# Mutating an antibody against a DUF2767 family protein

The surface covered by this binder was mostly helical: a patch of methionine, leucine and isoleucine side chains, bordered by arginines, glutamates and glutamines. It belonged to a DUF2767 family protein from Enterobacterales, and the binder was an antibody Fv. All the structures and outcomes here were predicted by a structural model and, though plausible, were not verified by experiment.

Target sequence: MQPKEEYQALYDDVCRVIGRAVVMLKESGQPITEQTLRLMLQIHNEQTKDLYLTKIYTTAKRVVG

Starting design: VH: QVQLVQSGAEVKKPGSSVKVSCKASGGSFGSYFLSWVRQAPGQGLEWMGWIIPGYGFTNYAQKFQGRVIITADESSNTAYMELNSLKSEDTAVYYCAKRGYDDDDDDDDDDYYESYIWGQGTMVTVSS VL: DIVLTQTPLSLPVSLGDQASISCRSSQSVLDLFGETNLHWYLQKPGQSPKLLIYKVSNRASGVPDRFSGSGSGTDFTLKISRVEAEDLGVYFCSQEDLSEILTFGAGTKLELK

Co-folded model of the target and the binder:
């Protein structure tokens, strides 16, 4: 896989997990803020032991705040 | 292994409320979704809502919005589903189910993440 | 809202028969990463559901290889190559969406003729 394609896949997955976190906050009646987004991403990170997904959630948390 | 143990069967009158408990043993709920699902006699399964026990976030199916309250007590590893204003059509077996999670030893840990661990069910009968 | 439609609702068989059960979704059931979140459970009388097949075609641990799942898009199939007595019960498909809302098919009762 070319480095550019690998970076694009990483960015796409970060965007996907942030998007899901927004959906989950909305469905649970929570405000969408930097703090609640970081909290939801942390919750989802705790729900996996997959090292790639942990990297994605950790990156996403950094991106949102 | 985590097991979900539910409270015993209940017989209720229309208009009353029921509160079913679901206790995790052999582990804790963690940050996983805990869902409540019911099954009327001879019918399929119907999702009622979920809670993230450690954080108290909930999501309720529209059909039950306003009648169902899902809570959790982390100190006792117990979740609760309360259904108010009972009607005869609420007669069902009520299940708690949690996203399965096992530790790190299997080459294919995905099995545990992809499935729910189910409680044994609680029969609630609503009759005059 | 996603609807899962199972056919048939009742499937009478003789032991040793092949059985085939269909589950159709009203829309795509893809997860965040493009995998299909369609699963199959067996529920025996008086018991809670037990996972058989996850993500269309993957057998859960301890499930015999006479069980197989297939499908794509909105059409999914569970097959039992040779029905045994312990296979009798109600089979249903399920899915979860991005909000972890669960949807279930109505079930297919596999029973002896």
């Amino acid at each position: 896989m070319q480095p550019k394609e690998e970076y694009q896949a990483l960015y796409d997955d970060v965007c996907r997990v942030i998007g899901r976190a927004v959906v989950m906050l909305k469905e649970s009646g929570q405000p969408i803020t930097e703090q609640t987004l970081r909290l939801m991403l942390q919750i989802h990170n705790e729900q996996t032991k997959d090292l790639y997904l942990t990297k994605i959630y950790t990156t996403a948390k950094r991106v949102v705040g | 292994q985590v097991q979900l143990v539910q409270s015993g069967a209940e017989v209720k009158k229309p208009g009353s409320s029921v509160k079913v408990s679901c206790k995790a043993s052999g582990g804790s709920f963690g940050s996983y979704f805990l869902s409540w699902v019911r099954q009327a006699p001879g019918q399929g399964l119907e999702w009622m809502g979920w809670i993230i026990p450690g954080y108290g976030f909930t999501n309720y199916a529209q059909k039950f919005q306003g009648r169902v309250i899902i809570t959790a007590d982390e100190s006792s590893n117990t979740a609760y589903m309360e259904l108010n204003s009972l009607k005869s059509e609420d007669t069902a077996v009520y299940y708690c189910a949690k996203r399965g999670y096992d530790d790190d030893d299997d080459d294919d840990d995905d099995d545990y993440y992809e499935s729910y661990i189910w409680g044994q069910g609680t029969m609630v009968t609503v009759s005059s | 809202d996603i609807v899962l439609t199972q056919t048939p609702l009742s499937l009478p068989v003789s032991l040793g028969d092949q059985a085939s059960i269909s589950c159709r979704s009203s829309q795509s059931v893809l997860d965040l990463f493009g995998e299909t979140n369609l699963h199959w459970y067996l529920q025996k009388p008086g018991q809670s559901p037990k996972l058989l097949i996850y993500k269309v075609s993957n057998r859960a641990s301890g499930v015999p290889d006479r069980f197989s799942g297939s499908g794509s898009g909105t059409d999914f199939t569970l097959k039992i190559s040779r029905v045994e007595a312990e296979d009798l019960g109600v089979y249903f498909c399920s899915q979860e969406d991005l909000s972890e809302i669960l949807t279930f098919g109505a079930g297919t009762k596999l029973e002896l003729k």

The prefixes H: and L: mark the binder's heavy and light chains, and residues without a prefix belong to the target. Numbering runs sequentially along each chain. Every round began from the working design, the best one found up to that point, and was compared with it.

## Round 1: L:L98D

We began in CDR-L3, where L:Leu98 made a backbone hydrogen bond to Arg20. With L:L98D, predicted binding was improved, and this became the working design.

The aspartate lay against Arg20, while neighboring L:Ser99 gained a hydrogen bond to Glu27. A negative side chain probably suited the arginine's surroundings better than leucine had, although no salt bridge appeared between them.

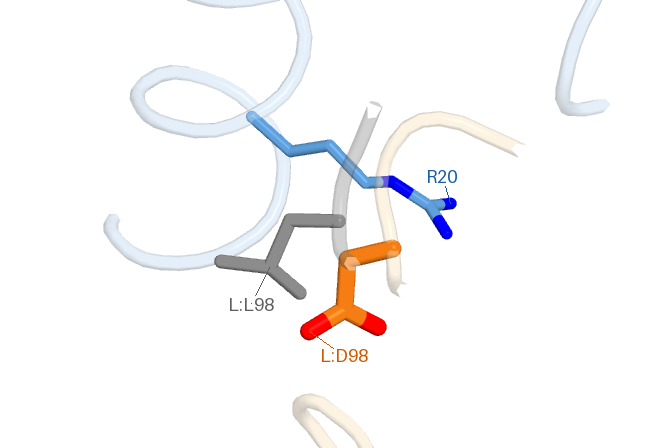
L:L98D beside Arg20, with the old side chain in gray, the new one in orange and the target's residues in blue. These views use one predicted model apiece and draw its polar contacts as dashes; the discussion ignores those that don't recur across predictions.

## Round 2: L:L32F

In CDR-L1, L:Leu32 rested against Arg16 and Arg20. The mutation L:L32F ranked far lower and was dropped.

Phenylalanine kept both neighbors and even added a backbone hydrogen bond to Arg16, so the contacts did not explain the loss. Perhaps a rigid ring fitted this spot less well than an aliphatic side chain.

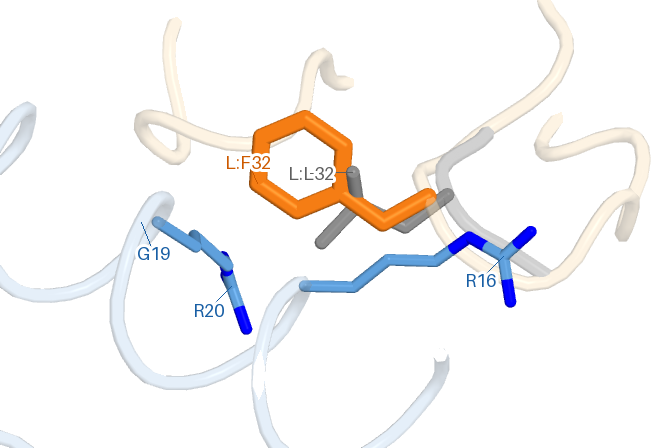
L:L32F with Arg16, Gly19 and Arg20.

## Round 3: H:T58Q, L:F33L and L:E100T

Next came H:T58Q, L:F33L and L:E100T together. H:Thr58 in CDR-H2 had a backbone hydrogen bond to Ser28, L:Phe33 in CDR-L1 covered Asp13, Val17 and Leu53, and L:Glu100 in CDR-L3 grazed Met24. The combination was expected to hurt badly, so the working design stood.

The glutamine only brushed Ser28, and L:Thr100 stayed marginal. L:Leu33 met Arg16, Val17 and Arg20, leaving Asp13 and Leu53 behind. Losing the ring's reach or the Ser28 bond could have been costly, but the effects could not be separated.

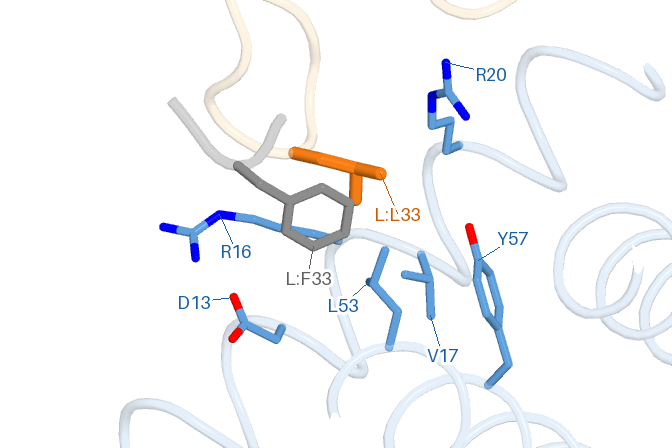
L:F33L with Asp13, Arg16, Val17, Arg20, Leu53 and Tyr57.

## Round 4: H:S31T, H:Y55V and L:L32I

This round combined H:S31T, H:Y55V and L:L32I. H:Ser31 in CDR-H1 was hydrogen-bonded to Glu46 and, through a backbone bond, to Gln47. H:Tyr55 in CDR-H2 lay on Leu39 and Ile43, and L:Leu32 on Arg16 and Arg20. The design ranked higher, and all three mutations were carried forward.

Threonine preserved both hydrogen bonds and reached Ile43, valine kept the tyrosine's hydrophobic partners, and isoleucine added Val17. Compact, branched side chains may have fitted these helical surfaces more snugly, though no single mutation could claim the credit.

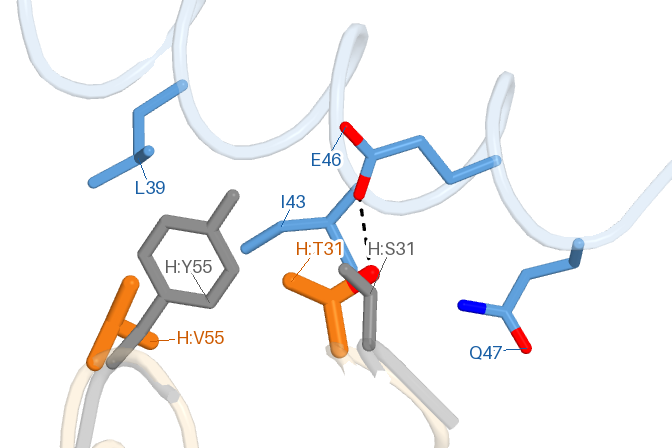
H:S31T and H:Y55V with Leu39, Ile43, Glu46 and Gln47.

## Round 5: H:V55S, L:D98Y and L:S99T

Here the mutations were H:V55S, L:D98Y and L:S99T. H:Val55 sat on Leu39 and Ile43, L:Asp98 touched Arg20 and shared a backbone hydrogen bond with it, and L:Ser99 was hydrogen-bonded to Glu27. Predicted binding was greatly reduced, and we kept the working design.

Serine made only faint contact with Leu39. Tyrosine retained the Arg20 contacts and reached Val23, but removed a negative charge. L:Thr99 leaned on Met24 and Glu27 without the hydrogen bond. Any of these losses might have contributed.

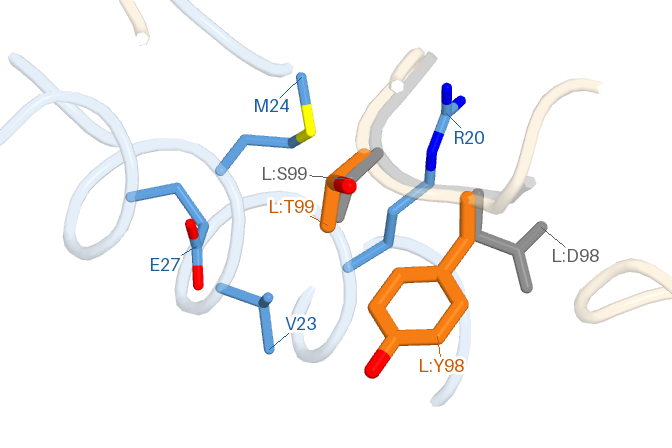
L:D98Y and L:S99T with Arg20, Val23, Met24 and Glu27.

## Round 6: L:E35D

L:Glu35 in CDR-L1 had no lasting contact with the target. After L:E35D, predicted binding was essentially unchanged, and the glutamate stayed.

Aspartate found no partner either. Shortening a side chain outside the interface while keeping its charge presumably altered little that mattered.

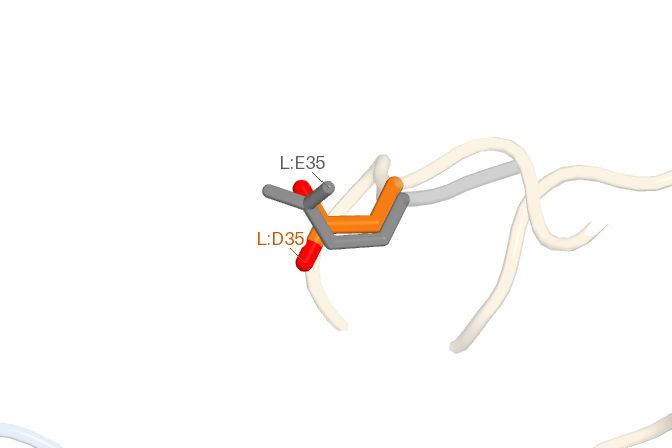
L:E35D, with no target residue close enough to be drawn.

## Round 7: H:Y113W

In CDR-H3, H:Tyr113 just skimmed Gln47. The H:Y113W design ranked about level with the working design and did not replace it.

Tryptophan made no consistent target contact, and H:Tyr101 slipped off Lys49. This edge of the interface seemed to contribute little.

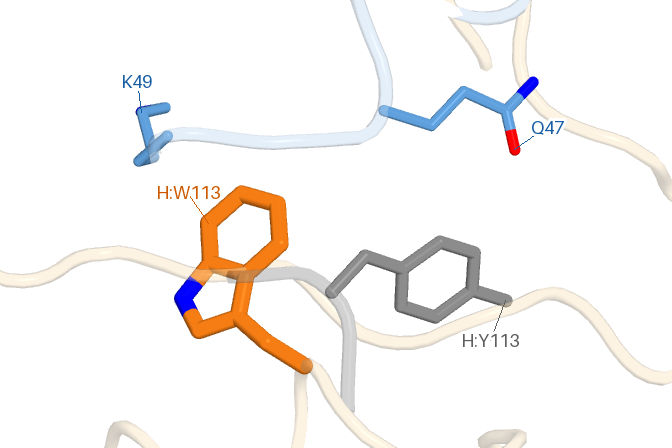
H:Y113W near Gln47 and Lys49.

## Round 8: H:V55I, H:F57G and H:Y113W

H:Y113W returned, now with H:V55I and H:F57G in CDR-H2. H:Tyr113 was at the fringe of Gln47, H:Val55 touched Leu39 and Ile43, and H:Phe57 lay across Gln30, Leu39 and Met40. The set was expected to hurt and was not kept.

Isoleucine spread onto Gln30 and Met40, while glycine only came close to Ser28 and Gln30. Tryptophan again had no firm partner. Since it had been neutral alone, suspicion fell on CDR-H2, where the larger isoleucine may not have made up for the missing ring.

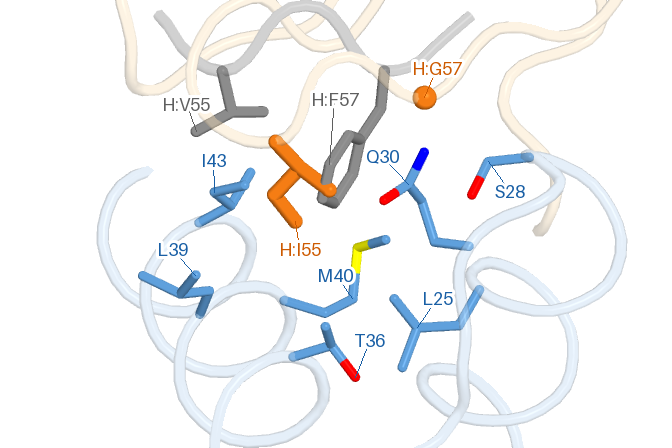
H:V55I and H:F57G with nearby target residues, including Gln30, Leu39, Met40 and Ile43.

## Round 9: H:I52T

H:Ile52, also in CDR-H2, contacted Met40 and Ile43. The mutation H:I52T was expected to help, and it joined the working design.

Threonine touched only Ile43, but its neighbors shifted. H:Phe33 took over Met40, and H:Tyr32 reached Ile43 and His44, although H:Thr31 gave up Ile43 and its bond to Gln47. The smaller side chain plausibly left room for the CDR-H1 rings to settle against the helix.

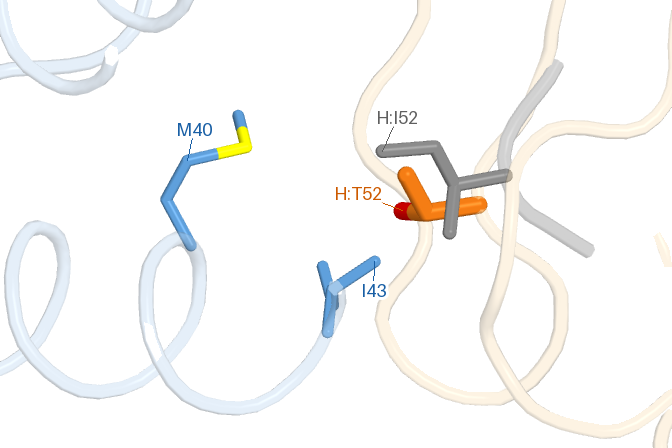
H:I52T with Met40 and Ile43.

## Round 10: H:D104S

H:Asp104, in the acidic stretch of CDR-H3, had a glancing contact with Lys49. H:D104S left predicted binding about the same and was not adopted.

Serine had no regular contact with the target. The opposite charges had apparently been too loosely associated to count for much.

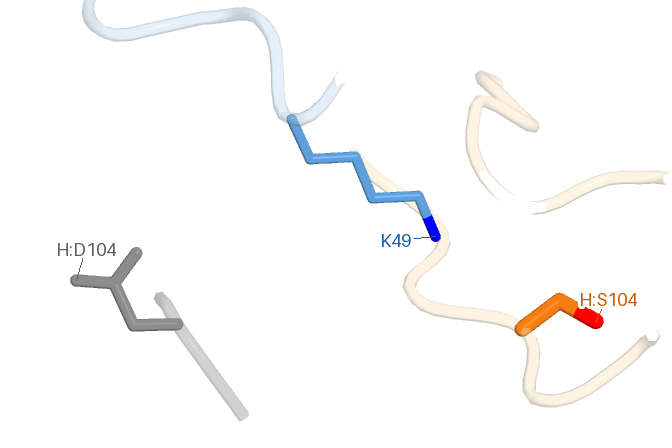
H:D104S near Lys49, with the old binder laid onto the new pose.

## Round 11: H:Y32W

We then came to H:Tyr32 in CDR-H1, which lay along Ile43, His44 and Gln47. With H:Y32W the design ranked neither clearly higher nor lower, so tyrosine remained.

Tryptophan merely grazed Gln47. Meanwhile H:Thr31 traded its Glu46 hydrogen bond for a backbone bond to Gln47, and H:Phe33 exchanged Met40 for Gln47. These rearrangements may have offset the lost contacts.

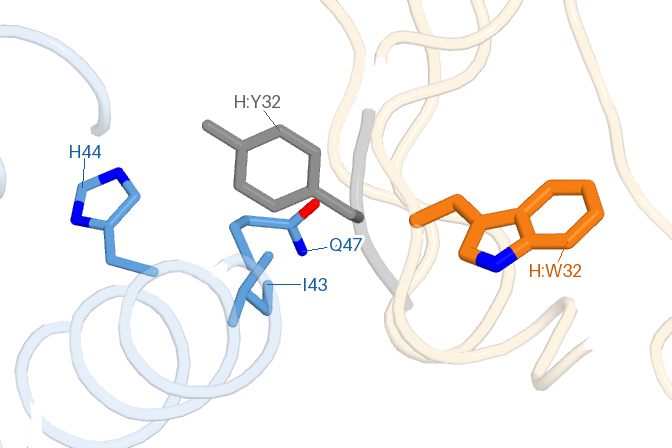
H:Y32W with Ile43, His44 and Gln47.

## Round 12: H:F33A

Next door, H:Phe33 spanned Met24, Met40, Ile43 and His44. H:F33A reduced predicted binding sharply and was discarded.

Alanine kept only a trace of contact with Met24. New hydrogen bonds to Arg20, from H:Tyr32 and through a backbone bond with L:Asp98, did not compensate. Removing the ring probably left the hydrophobic center of the site poorly filled.

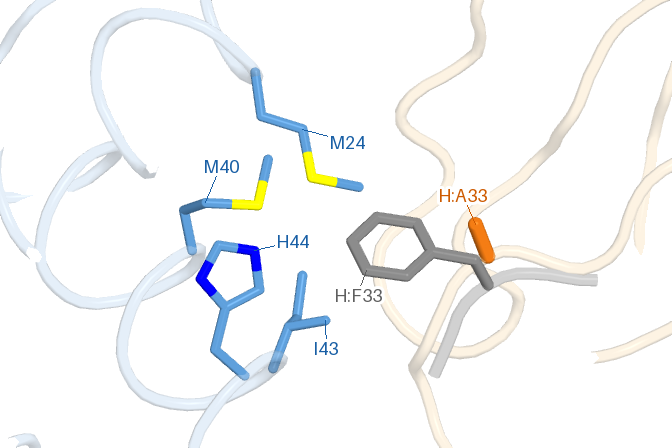
H:F33A with Met24, Met40, Ile43 and His44.

## Round 13: H:Y101R

Back in CDR-H3, H:Tyr101 lightly touched Gln47. H:Y101R was expected neither to help nor to hurt, and the working design stayed as it was.

Arginine approached Glu46 and Gln47 but formed no salt bridge. Simply placing a positive charge near a glutamate seemed insufficient.

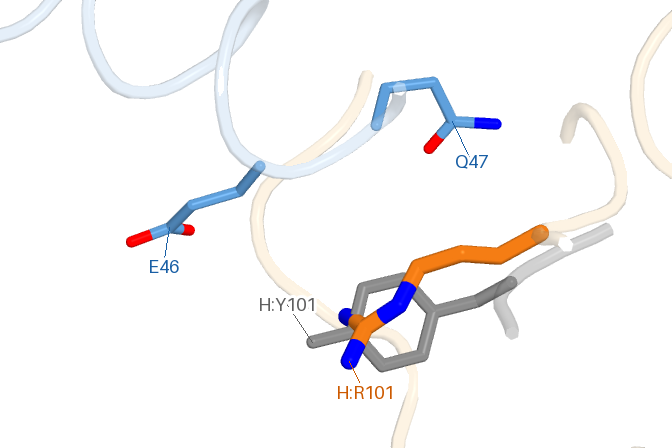
H:Y101R near Glu46 and Gln47.

## Round 14: H:F33V

H:F33V put valine in place of the ring that contacted Met24, Met40, Ile43 and His44. It ranked lower, and phenylalanine was retained.

Like alanine, valine only brushed Met24, though the penalty was milder. Hydrophobic character was apparently not enough without the size to bridge the patch.

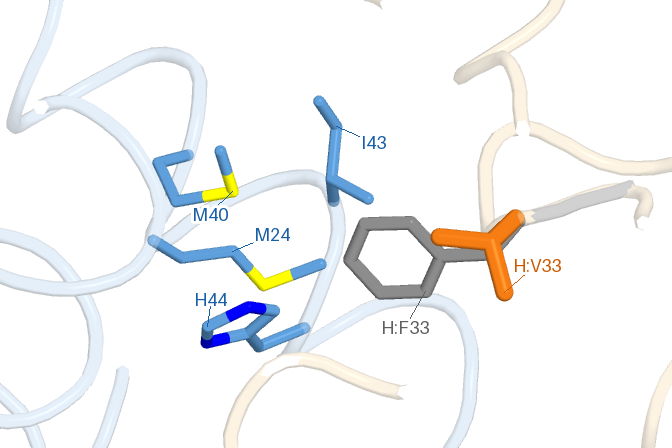
H:F33V with Met24, Met40, Ile43 and His44.

## Round 15: H:N59Y, H:D104E and L:S99G

This round brought together H:N59Y, H:D104E and L:S99G. H:Asn59 in CDR-H2 rested against Glu27, H:Asp104 was at the margin of Lys49, and L:Ser99 was hydrogen-bonded to Glu27. Predicted binding was reduced, and none was carried forward.

Tyrosine still touched Glu27, H:Glu104 had no stable partner, and glycine, lacking a hydroxyl, merely skirted Met24. The lost Glu27 bond was one possible cause, but H:Tyr32 also came away from Ile43 and His44, and no mutation was isolated.

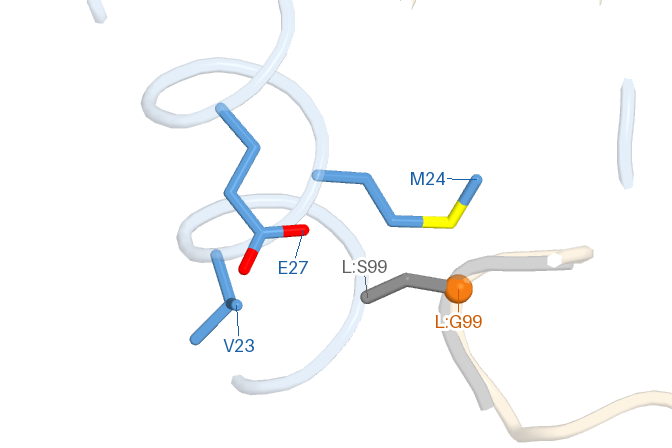
L:S99G with Val23, Met24 and Glu27.

## Round 16: H:F33T

With H:F33T, a small polar residue replaced the phenylalanine lying over Met24, Met40, Ile43 and His44. The mutation was expected to hurt and was left out.

Threonine hardly reached Met24, even as L:Glu100 gained a salt bridge to Arg20. Alanine, valine and threonine had all given up the same contacts, which pointed to the ring's bulk and reach as what mattered.

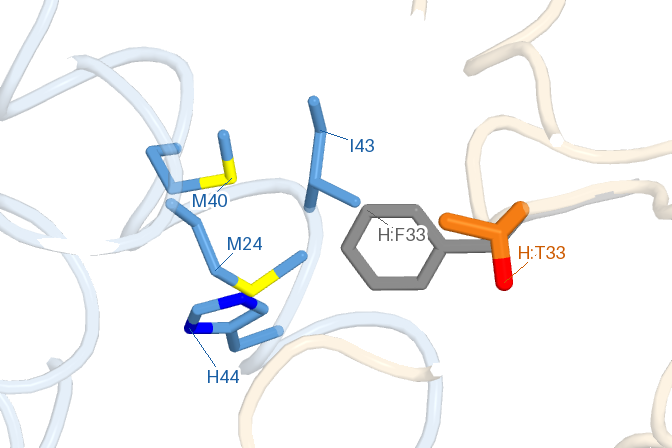
H:F33T with Met24, Met40, Ile43 and His44.

## Round 17: H:T58P

H:Thr58 in CDR-H2 held a backbone hydrogen bond to Ser28. The H:T58P design ranked lower, leaving the working design in place.

The bond survived, but H:Tyr32 lost Ile43 and His44. Proline's constrained backbone may have disturbed how the heavy chain sat, though the local contacts offered no clear explanation.

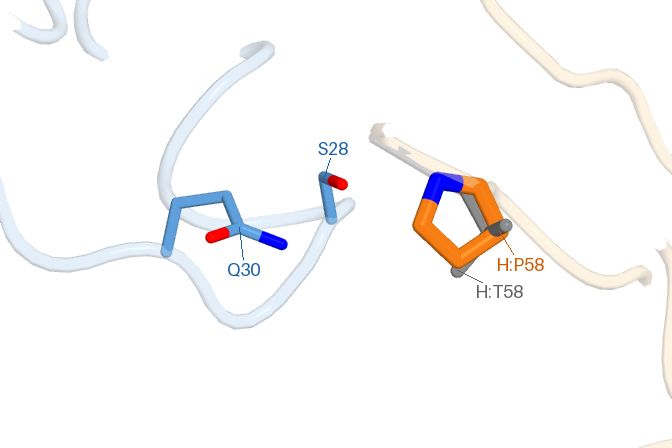
H:T58P with Ser28 and Gln30.

## What this target wanted from a binder

The best design overall came from round 9 and carried H:S31T, H:I52T, H:Y55V, L:L32I and L:L98D. It ranked far higher than the starting design, and its interface was predicted with confidence.

Final design: VH: QVQLVQSGAEVKKPGSSVKVSCKASGGSFGTYFLSWVRQAPGQGLEWMGWITPGVGFTNYAQKFQGRVIITADESSNTAYMELNSLKSEDTAVYYCAKRGYDDDDDDDDDDYYESYIWGQGTMVTVSS VL: DIVLTQTPLSLPVSLGDQASISCRSSQSVLDIFGETNLHWYLQKPGQSPKLLIYKVSNRASGVPDRFSGSGSGTDFTLKISRVEAEDLGVYFCSQEDDSEILTFGAGTKLELK

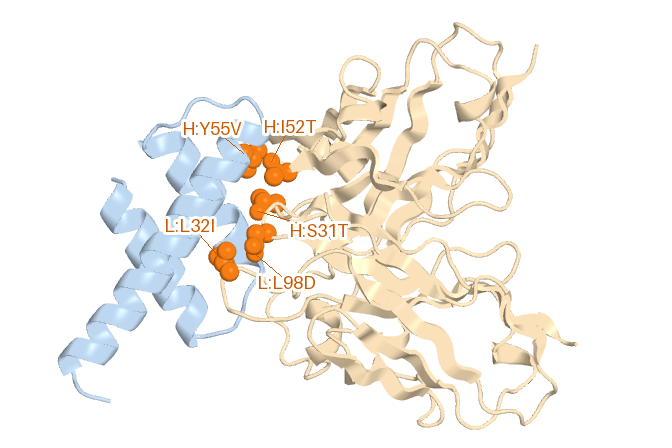
The whole final complex, with the target in pale blue, the binder in pale orange and the side chains that differ from the start as orange spheres.

The predictions favored large aromatic side chains over the hydrophobic center. The evidence was clearest for H:Phe33, across Met24, Met40, Ile43 and His44. H:Trp50 also covered Met24, and H:Phe57 reached Leu25, Gln30, Thr36, Leu39 and Met40, though the former was never mutated and the latter only in combination. Beside these rings, the favored design had compact residues: H:Thr52 on Ile43, and H:Val55 on Leu39 and Ile43.

Around the rim, the predictions favored acidic L:Asp98 beside Arg20. With less direct evidence, they also supported aliphatic L:Ile32 along Arg16, Val17 and Arg20, and aromatic L:Phe33 reaching Asp13 and Leu53. Hydrogen bonds linked H:Thr31 to Glu46, L:Ser99 to Glu27 and, through the backbone, H:Thr58 to Ser28.

The mutations to avoid, by these predictions, were small side chains at H:33, phenylalanine at L:32 and proline at H:58. Single mutations at H:32, L:35 and the CDR-H3 fringe made little predicted difference, so the priority was to keep the hydrophobic center filled and the polar rim matched.